# Side-chain swaps in a nanobody against a DUF86 protein

A binder at this site has to cover exposed hydrophobic side chains while accommodating the polar and charged groups among them. The surface, mostly helical with some adjoining loops, belongs to a DUF86 domain-containing protein from Cyanobacteriota.

Target sequence: MITDRDRQSLVDIINSITLAGEYLQHKSQADFEQDPILQDAIIRRIEIVGEAAARLSETARNEMQAVSWKQIIGMRNIMIHQYDRVDLQLVWDTVTQAFPRLIQSLQPYL

Starting nanobody: QVQLQESGGGLVQAGGSLRLSCTTSGFTSNSFILSWFRQAPGEEREFVGAILYSTGGTDYADSVKGRFTISRDNAKNTFYLQMNSLKTEDTAVYYCARADVPSLVLRDYVWGQGTQVTVSS

Co-folded model of the target and the binder:
């Protein structure tokens, strides 16, 4: 059973995903790739999404098996941790393509 | 068309090692994540680990961290799962999977057919 605390974590995920989309509104991929401040803001949204996912109970994650929770939690480590350089194509595709699909999959639990 | 094929499964004694391979073809981007999952009988698929093609960055499930290592062949489209210090609870069908576009929803992934790993006591 998904608790009220779990629902708050889902709301935090959706809010952070929504903000990331808003930050990229009216931006091209080239704009994003040439703007380190925008890049840092988006990366911070991704980190917050991972942190909120980590707060979900094991029961809640097990009830939402369609979502790859371990990948959401580890996005920072995979996307940005290992080097000075970030895979900006992957970050762009995550925000513009993966995040909208994630929102759709989470709707039944809100 | 993206295609994945796992190999290297088999029977191994507890404490042993096994190396799985995953070949993938039909790349549309070099910015993708290749993931390993496993599924024991009567259980849901469980994330094992993942590697980002472009940087080599990895992440692992806590249950395998320190025992399993994901790597890639820089010259080829082959990815490896090195499994050391195997336990009977590692018995499962192992799958490699990827999406051309990053996805956090498992049904968007392209999956291989799986390879059986059996760890005997």
């Amino acid at each position: 059973m998904i608790t009220d605390r779990d629902r708050q974590s889902l709301v935090d995920i959706i809010n952070s995903i929504t903000l990331a989309g808003e930050y990229l509104q009216h931006k091209s991929q080239a704009d994003f790739e040439q703007d380190p401040i925008l890049q840092d803001a988006i990366i911070r949204r991704i980190e917050i999404v991972g942190e909120a996912a980590a707060r979900l109970s094991e029961t809640a994650r097990n009830e939402m098996q369609a979502v790859s929770w371990k990948q959401i939690i580890g996005m920072r480590n995979i996307m940005i941790h290992q080097y000075d350089r970030v895979d900006l194509q992957l970050v762009w595709d995550t925000v513009t393509q993966a995040f909208p699909r994630l929102i759709q999959s989470l709707q039944p639990y809100l | 068309q993206v295609q994945l094929q796992e190999s290297g499964g088999g029977l191994v004694q507890a404490g042993g090692s096994l190396r799985l391979s995953c070949t993938t073809s039909g790349f549309t981007s070099n910015s993708f994540i290749l993931s390993w999952f496993r599924q024991a009988p009567g259980e849901e698929r469980e994330f094992v680990g993942a590697i980002l093609y472009s940087t080599g960055g990895t992440d692992y499930a806590d249950s395998v961290k320190g025992r399993f290592t994901i790597s890639r062949d820089n010259a080829k489209n082959t990815f490896y799962l090195q499994m050391n210090s195997l336990k009977t609870e590692d018995t499962a069908v192992y799958y490699c999977a990827r999406a051309d576009v990053p996805s956090l929803v498992l049904r968007d992934y392209v999956w291989g057919q799986g390879t059986q790993v059996t760890v005997s006591s």

Residues are numbered sequentially along each chain, not by an antibody scheme. Nothing here has been assayed: all structures and effects on binding are model predictions. Each trial modifies the running best and is compared with it.

## Trial 1: Y53R

Binder Tyr53, in CDR2, has no stable contact with the target. With arginine there, predicted affinity increases, and the swap is kept. Arg53 finds no lasting partner either, and binder Val105 stops packing against target Arg101, so the contacts do not explain the gain.

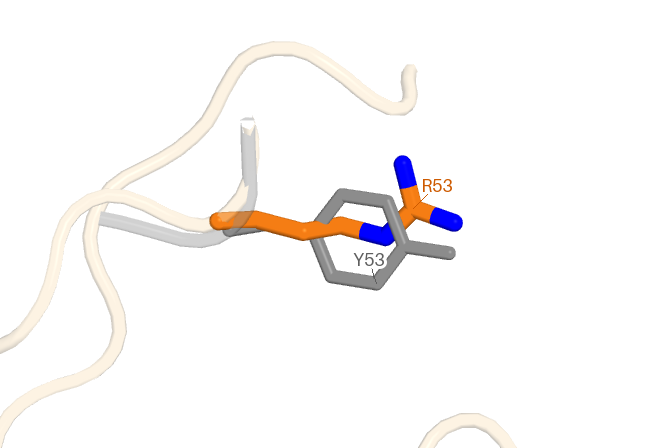
The Y53R swap, with the old side chain gray and the new one orange; target residues, blue in close-ups, are too distant to appear. Dashes in these pictures mark polar contacts in a single prediction; the text follows the consensus of the predictions, so the two can differ.

## Trial 2: S54H and S103V

In CDR2, Ser54 hydrogen-bonds to target Asp87 and has a backbone hydrogen bond with Arg85, while Ser103 in CDR3 grazes target Ala98. The pair is predicted to diminish binding sharply and is dropped. No reliable complex emerges. Either larger side chain may crowd a space suited to serine.

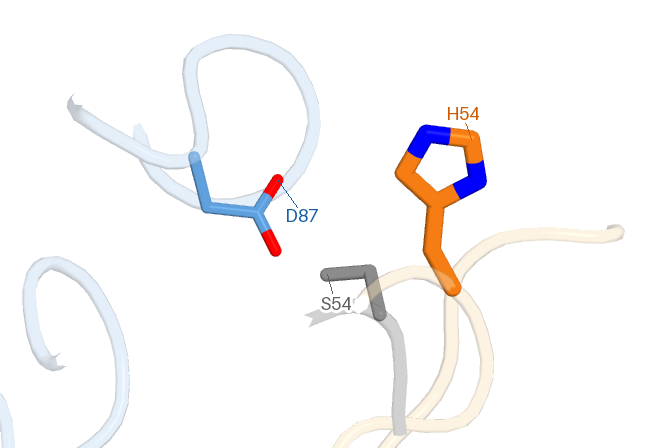
The S54H swap beside target Asp87.

## Trial 3: P102L and Y109R

Both swaps fall in CDR3, where Pro102 rests on target Leu90 and Asp93, and Tyr109 packs against and hydrogen-bonds to target Gln71. Predicted affinity decreases greatly, so the running best stands.

Binder Leu102 lies against target Arg101 instead, and Arg109 hydrogen-bonds to target Ser68 and Gln71. The backbone bond with Ser68 passes from binder Leu104 to Val105. This suggests a slipped loop, perhaps for want of proline's rigidity, though either swap could be responsible.

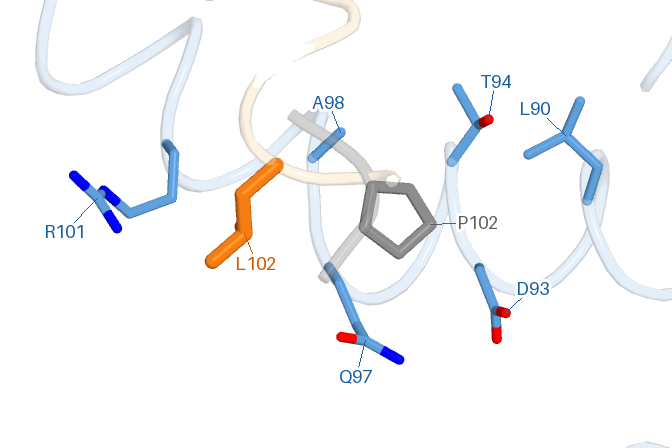
The P102L swap with target Leu90, Asp93, Gln97 and Arg101.

## Trial 4: S31Y, D59S and L106D

Ser31 in CDR1 hydrogen-bonds to target Asp87 and touches Gln89. Asp59 in CDR2 lies against target Gly74, Asn77 and Ile78, with a hydrogen bond to Asn77. Leu106 in CDR3 pairs with the backbone of target Ala66 and contacts Ala66 and Ser68.

Together the swaps are predicted to diminish binding severely, and none is kept. The binder cannot be placed with confidence, possibly because separate parts of the interface are disturbed at once.

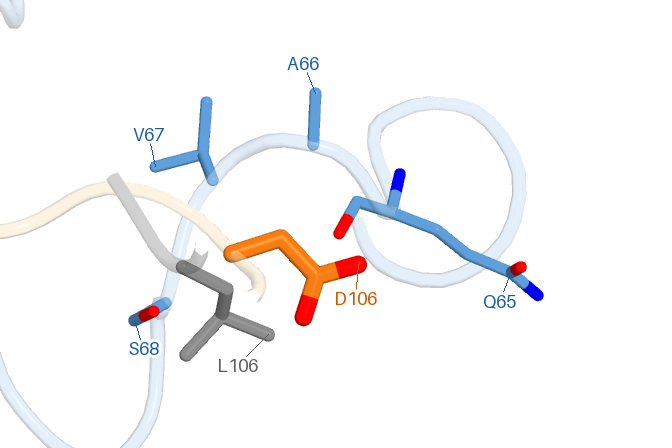
The L106D swap alongside target Gln65, Ala66, Val67 and Ser68.

## Trial 5: I33M and S54R

Ile33 in CDR1 spans target Ile78 and Leu90, while binder Ser54 bonds to target Arg85 and Asp87. Predicted affinity decreases, and the pair is set aside.

Arg54 forms a salt bridge with target Asp87 and touches Gln89, but binder Ser31 loses both of those partners. Met33 retains only target Ile78. The salt bridge seems not to repay the lost hydrogen bonds and packing.

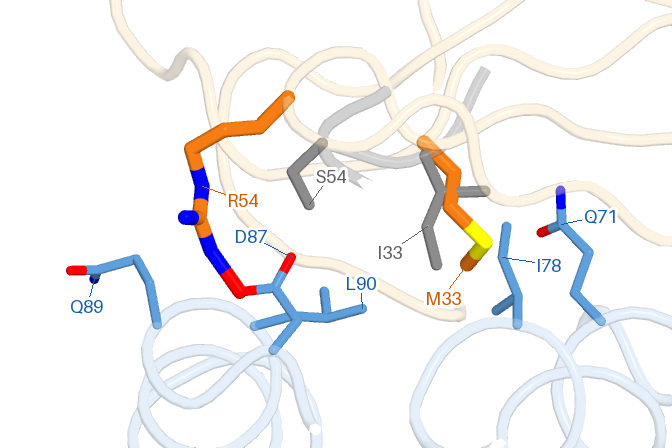
The S54R and I33M swaps with target Ile78, Asp87, Gln89 and Leu90.

## Trial 6: T55D, D59I and D108W

In CDR2, Thr55 leans on target Arg85 and Asp59 bonds to target Asn77. Asp108 in CDR3 only brushes target Arg101. A large decrease in predicted affinity leaves the running best unchanged. Without a dependable pose, the effects of shifted charge and added bulk cannot be separated.

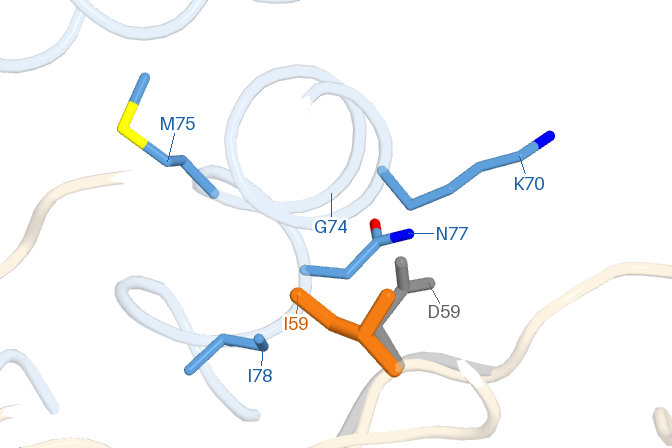
The D59I swap, laid onto the earlier design's pose, near target Gly74, Asn77 and Ile78.

## Trial 7: L34I and V105E

Leu34 in CDR1 has no persistent target contact, and Val105 in CDR3 sits against target Ser105. These swaps are predicted to diminish binding and are discarded. Ile34 stays out of contact, while Glu105 hydrogen-bonds to that same serine. The bond may not cover the cost of stripping water from a carboxylate, or Ile34 may disturb the nanobody's own packing.

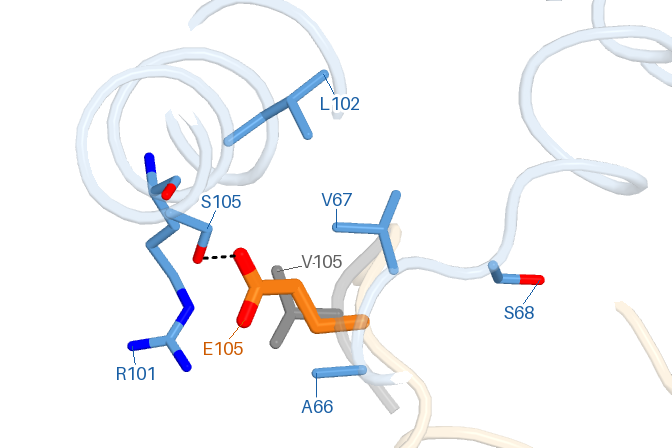
The V105E swap with target Ser68, Arg101, Leu102 and Ser105.

## Trial 8: G56Y and D108Q

Gly56 in CDR2 has no regular partner on the target, and binder Asp108 just reaches target Arg101. Predicted affinity decreases steeply, and neither swap is retained. The resulting pose is too uncertain to read. Losing glycine's backbone freedom and removing a negative charge near Arg101 are both plausible costs.

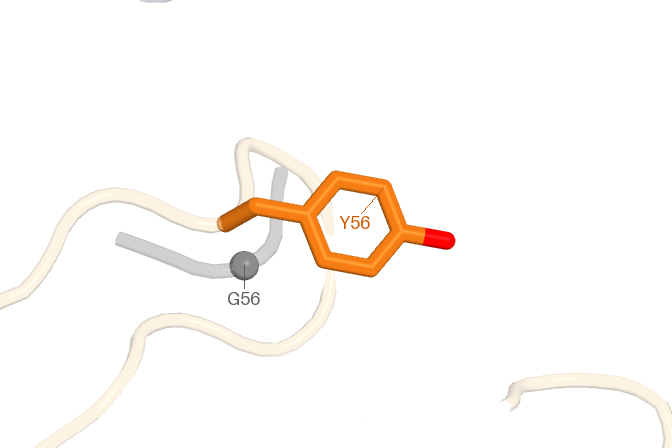
The G56Y swap, with no target residue near enough to draw.

## Trial 9: G56N

Here binder Gly56, which lacks steady target contact, changes alone. Asparagine is predicted to diminish binding greatly, so glycine stays. Asn56 gains no partner, and binder Ser31 loses its packing against target Gln89. That seems too little to explain the result; the CDR2 loop may need a backbone shape that glycine adopts most easily.

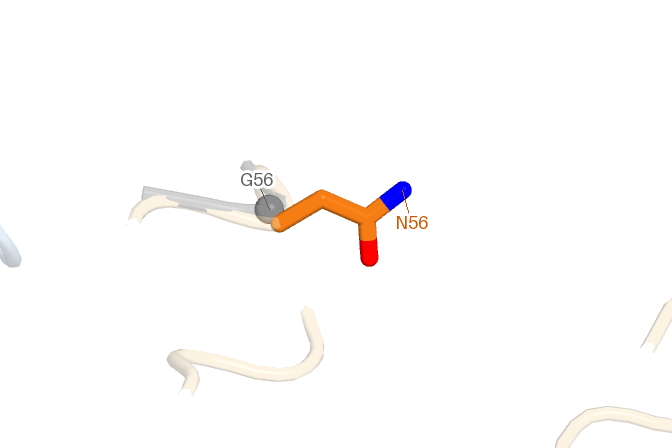
The G56N swap, with no target residue within drawing range.

## Trial 10: Y109F

Binder Tyr109 both packs against target Gln71 and hydrogen-bonds to it. Removing its hydroxyl leaves predicted affinity essentially unchanged, and the running best keeps tyrosine. Phe109 preserves the packing without the hydrogen bond, suggesting that this bond adds little over what water could supply.

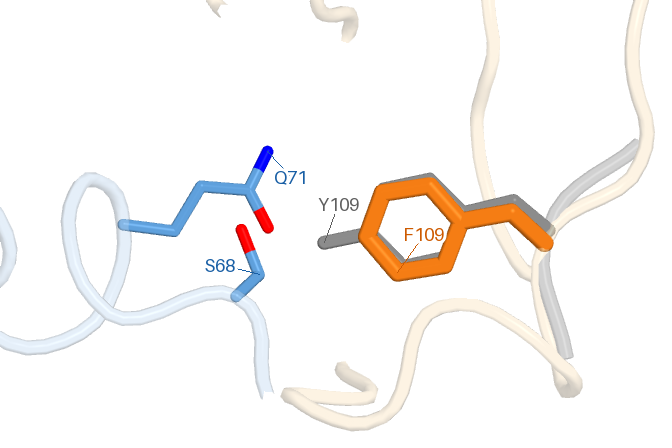
The Y109F swap next to target Ser68 and Gln71.

## Trial 11: G57E, D59T and Y109F

Gly57 in CDR2 skims target Ile78, binder Asp59 contacts target Gly74, Asn77 and Ile78, and binder Tyr109 engages target Gln71. Predicted affinity decreases, and the set is dropped.

Glu57 packs against target Ile78 and hydrogen-bonds to Gln82. Thr59 keeps only Ile78, and Phe109 still rests on Gln71. Since Y109F alone is neutral, the cost probably lies in CDR2, through lost flexibility or the missing Asn77 bond.

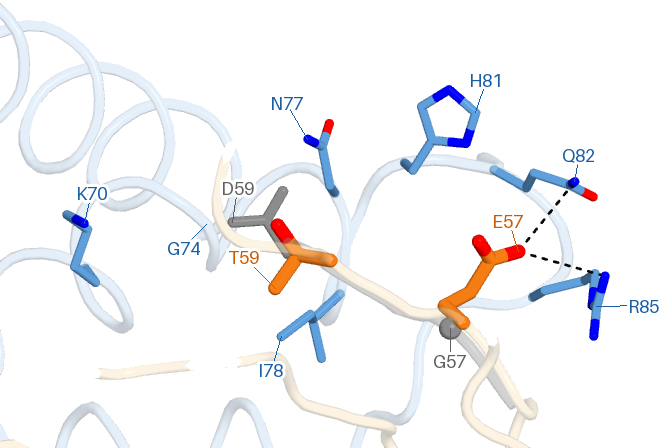
The D59T and G57E swaps with target Gly74, Asn77, Ile78 and Gln82.

## Trial 12: T58G

Thr58 in CDR2 makes only glancing contact with target Asn77 and Ile78. Glycine brings a large decrease in predicted affinity and is not adopted.

The glancing contacts persist, but binder Ser31 and Leu106 lose their packing against target Gln89 and Ala66, respectively, while binder Leu104 picks up target Leu102. Threonine favors extended backbones, so it may support the strand that positions CDR2.

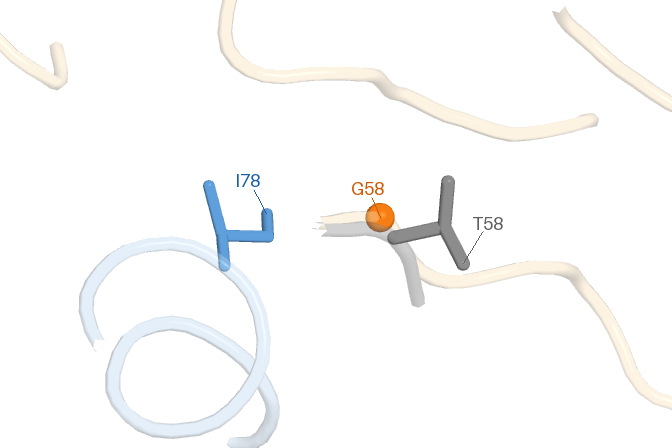
The T58G swap near target Ile78.

## Trial 13: A99P and L104F

In CDR3, Ala99 has no consistent target contact. Its loop neighbor Leu104 pairs with the backbone of target Ser68 and nestles among Ile72, Met75, Ala98 and Phe99. The swaps are predicted to boost binding, and both join the running best.

Phe104 keeps those contacts and adds target Gln71 and Thr94, while binder Pro102 gains a backbone hydrogen bond to target Arg101. The ring may fill the hydrophobic pocket more fully, and Pro99, still out of contact, may stiffen the loop. Neither effect is isolated.

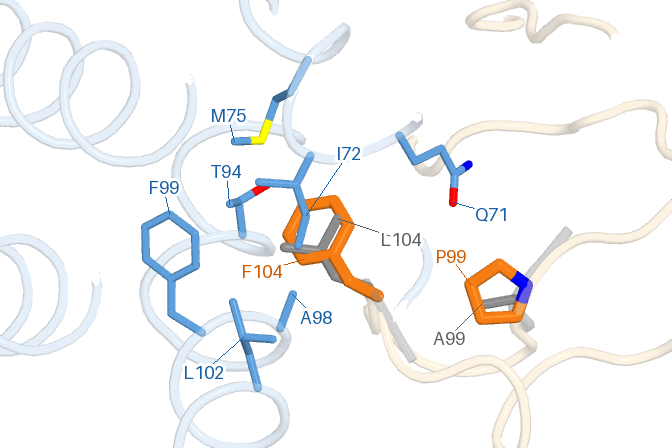
The L104F and A99P swaps with target Gln71, Ile72, Met75, Thr94, Ala98 and Phe99.

## Trial 14: D59L and D108Q

Binder Asp59 now rests on target Ile78, and binder Asp108 lightly touches target Arg101. Neutralizing both is predicted to diminish binding strongly, so the aspartates remain.

Leu59 moves to target Gln71 and Gly74, while Gln108 stays marginal. Binder Phe104 loses target Ile72 and the Ser68 backbone bond to its neighbor Val105, and Pro102 loses its bond to target Arg101. As in trial 3, CDR3 appears to slip out of register.

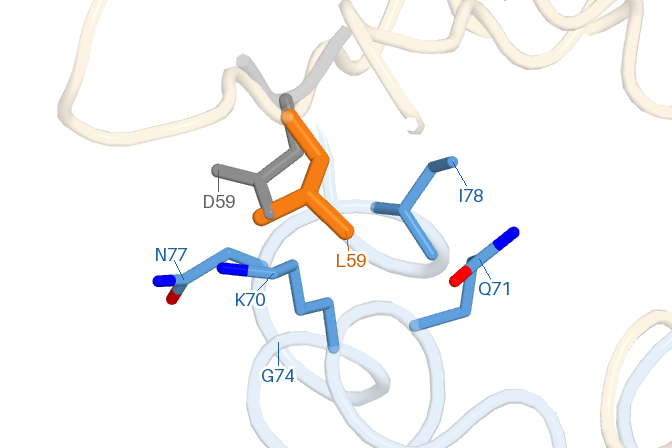
The D59L swap with target Gln71, Gly74, Asn77 and Ile78.

## Trial 15: I33P, P102L and S103V

Binder Ile33 touches target Ile78. In CDR3, Pro102 lies against target Asp93 and Gln97 and bonds to Arg101, while Ser103 grazes target Ala98 and Arg101. Predicted affinity decreases drastically, and the swaps are discarded. No trustworthy pose results; adding a proline to CDR1 and removing one from CDR3 could distort both loops.

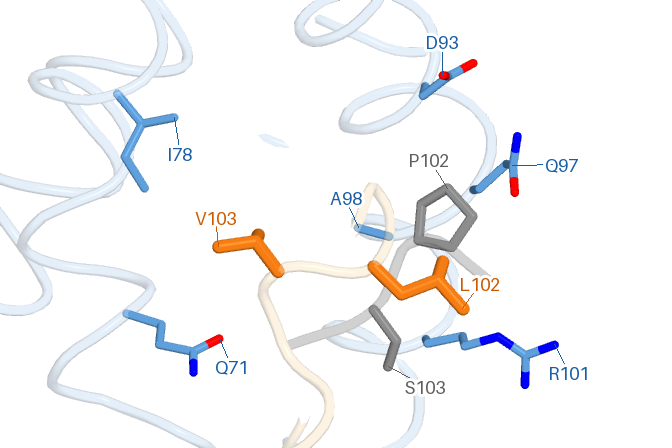
The P102L and S103V swaps with target Asp93, Gln97, Ala98 and Arg101.

## Trial 16: F104Y, R107E and Y109F

Within CDR3, Phe104 occupies the pocket around target Ile72 and Met75, Arg107 has no stable partner, and Tyr109 engages target Gln71. Predicted affinity increases, and all three swaps are carried forward.

Binder Glu107 and Asp108 both form salt bridges with target Arg101, which trades its contacts with binder Val101 and Pro102 for packing against Val105. Tyr104 keeps the bond to target Ser68 and most of the pocket, though not Thr94 or Phe99, and Phe109 stays against Gln71. Better charge pairing is a likely contributor, given that Y109F alone is neutral in trial 10, but R107E cannot be separated from F104Y.

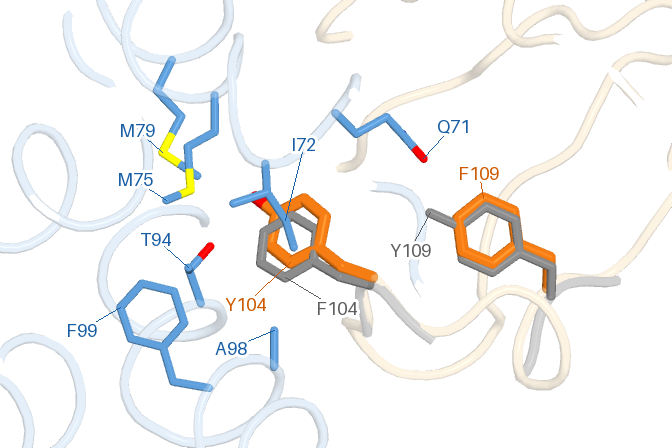
The F104Y and Y109F swaps with target Gln71, Ile72, Met75 and Ala98.

## Trial 17: L52A

Leu52 in CDR2 contacts target Ile78 and Leu90. Predicted affinity holds about level with alanine, and the running best retains leucine. Ala52 reaches only Ile78, while binder Glu44 and Thr55 gain packing against target Gln65 and Asp87, respectively, which may offset the loss.

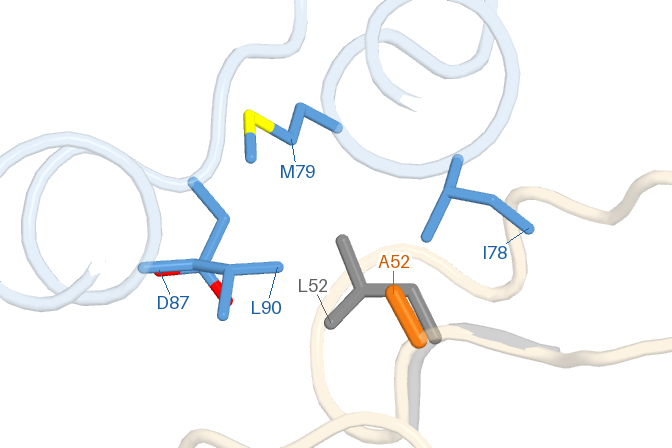
The L52A swap with target Ile78, Met79, Asp87 and Leu90.

## The resulting design

The best design overall comes from trial 16. It differs from the start by Y53R, A99P, L104Y, R107E and Y109F, and its predicted affinity is far higher, with a confidently modelled interface.

Final nanobody: QVQLQESGGGLVQAGGSLRLSCTTSGFTSNSFILSWFRQAPGEEREFVGAILRSTGGTDYADSVKGRFTISRDNAKNTFYLQMNSLKTEDTAVYYCARPDVPSYVLEDFVWGQGTQVTVSS

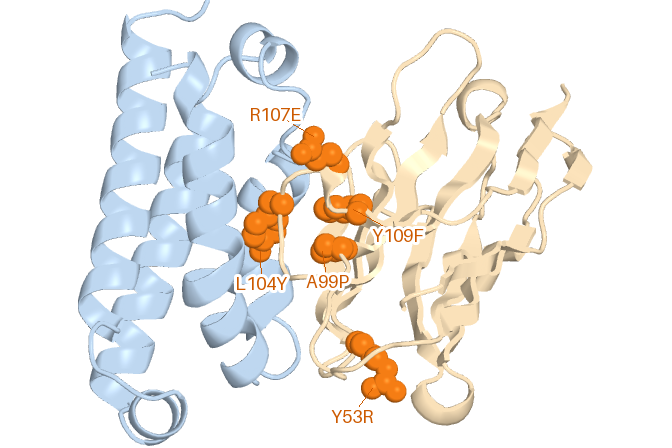
The whole final complex, with the target pale blue, the binder pale orange and side chains that differ from the start as orange spheres.

## What this target wants from a binder

The predictions favor a CDR3 whose backbone pairs with target Ser68 through position 104 and with target Ala66 through Leu106. The better designs put an aromatic ring at 104 against target Ile72, Met75 and Ala98, accompanied by binder prolines at 99 and 102. Acidic side chains at 107 and 108 complement target Arg101. At 109, either tyrosine or phenylalanine can cover target Gln71, which framework Ser35 and Phe47 also engage.

In the other loops, the favored arrangement has small polar Ser31 and Ser54 bonding to target Asp87, and aliphatic Ile33 and Leu52 covering target Ile78 and Leu90, although alanine is tolerated at 52. Arginine is preferred to tyrosine at 53 for no evident contact reason.

The clearest swaps to avoid are G56N and T58G, each predicted to diminish binding greatly despite little or no target contact. Every replacement of binder Ile33, Ser54, Asp59, Pro102, Ser103 or Asp108 also accompanies lower predicted affinity, but always alongside other swaps, so their individual roles are less certain. Overall, the predictions favor preserving the shape of CDR2 and the backbone register of CDR3 over adding a new contact at their expense.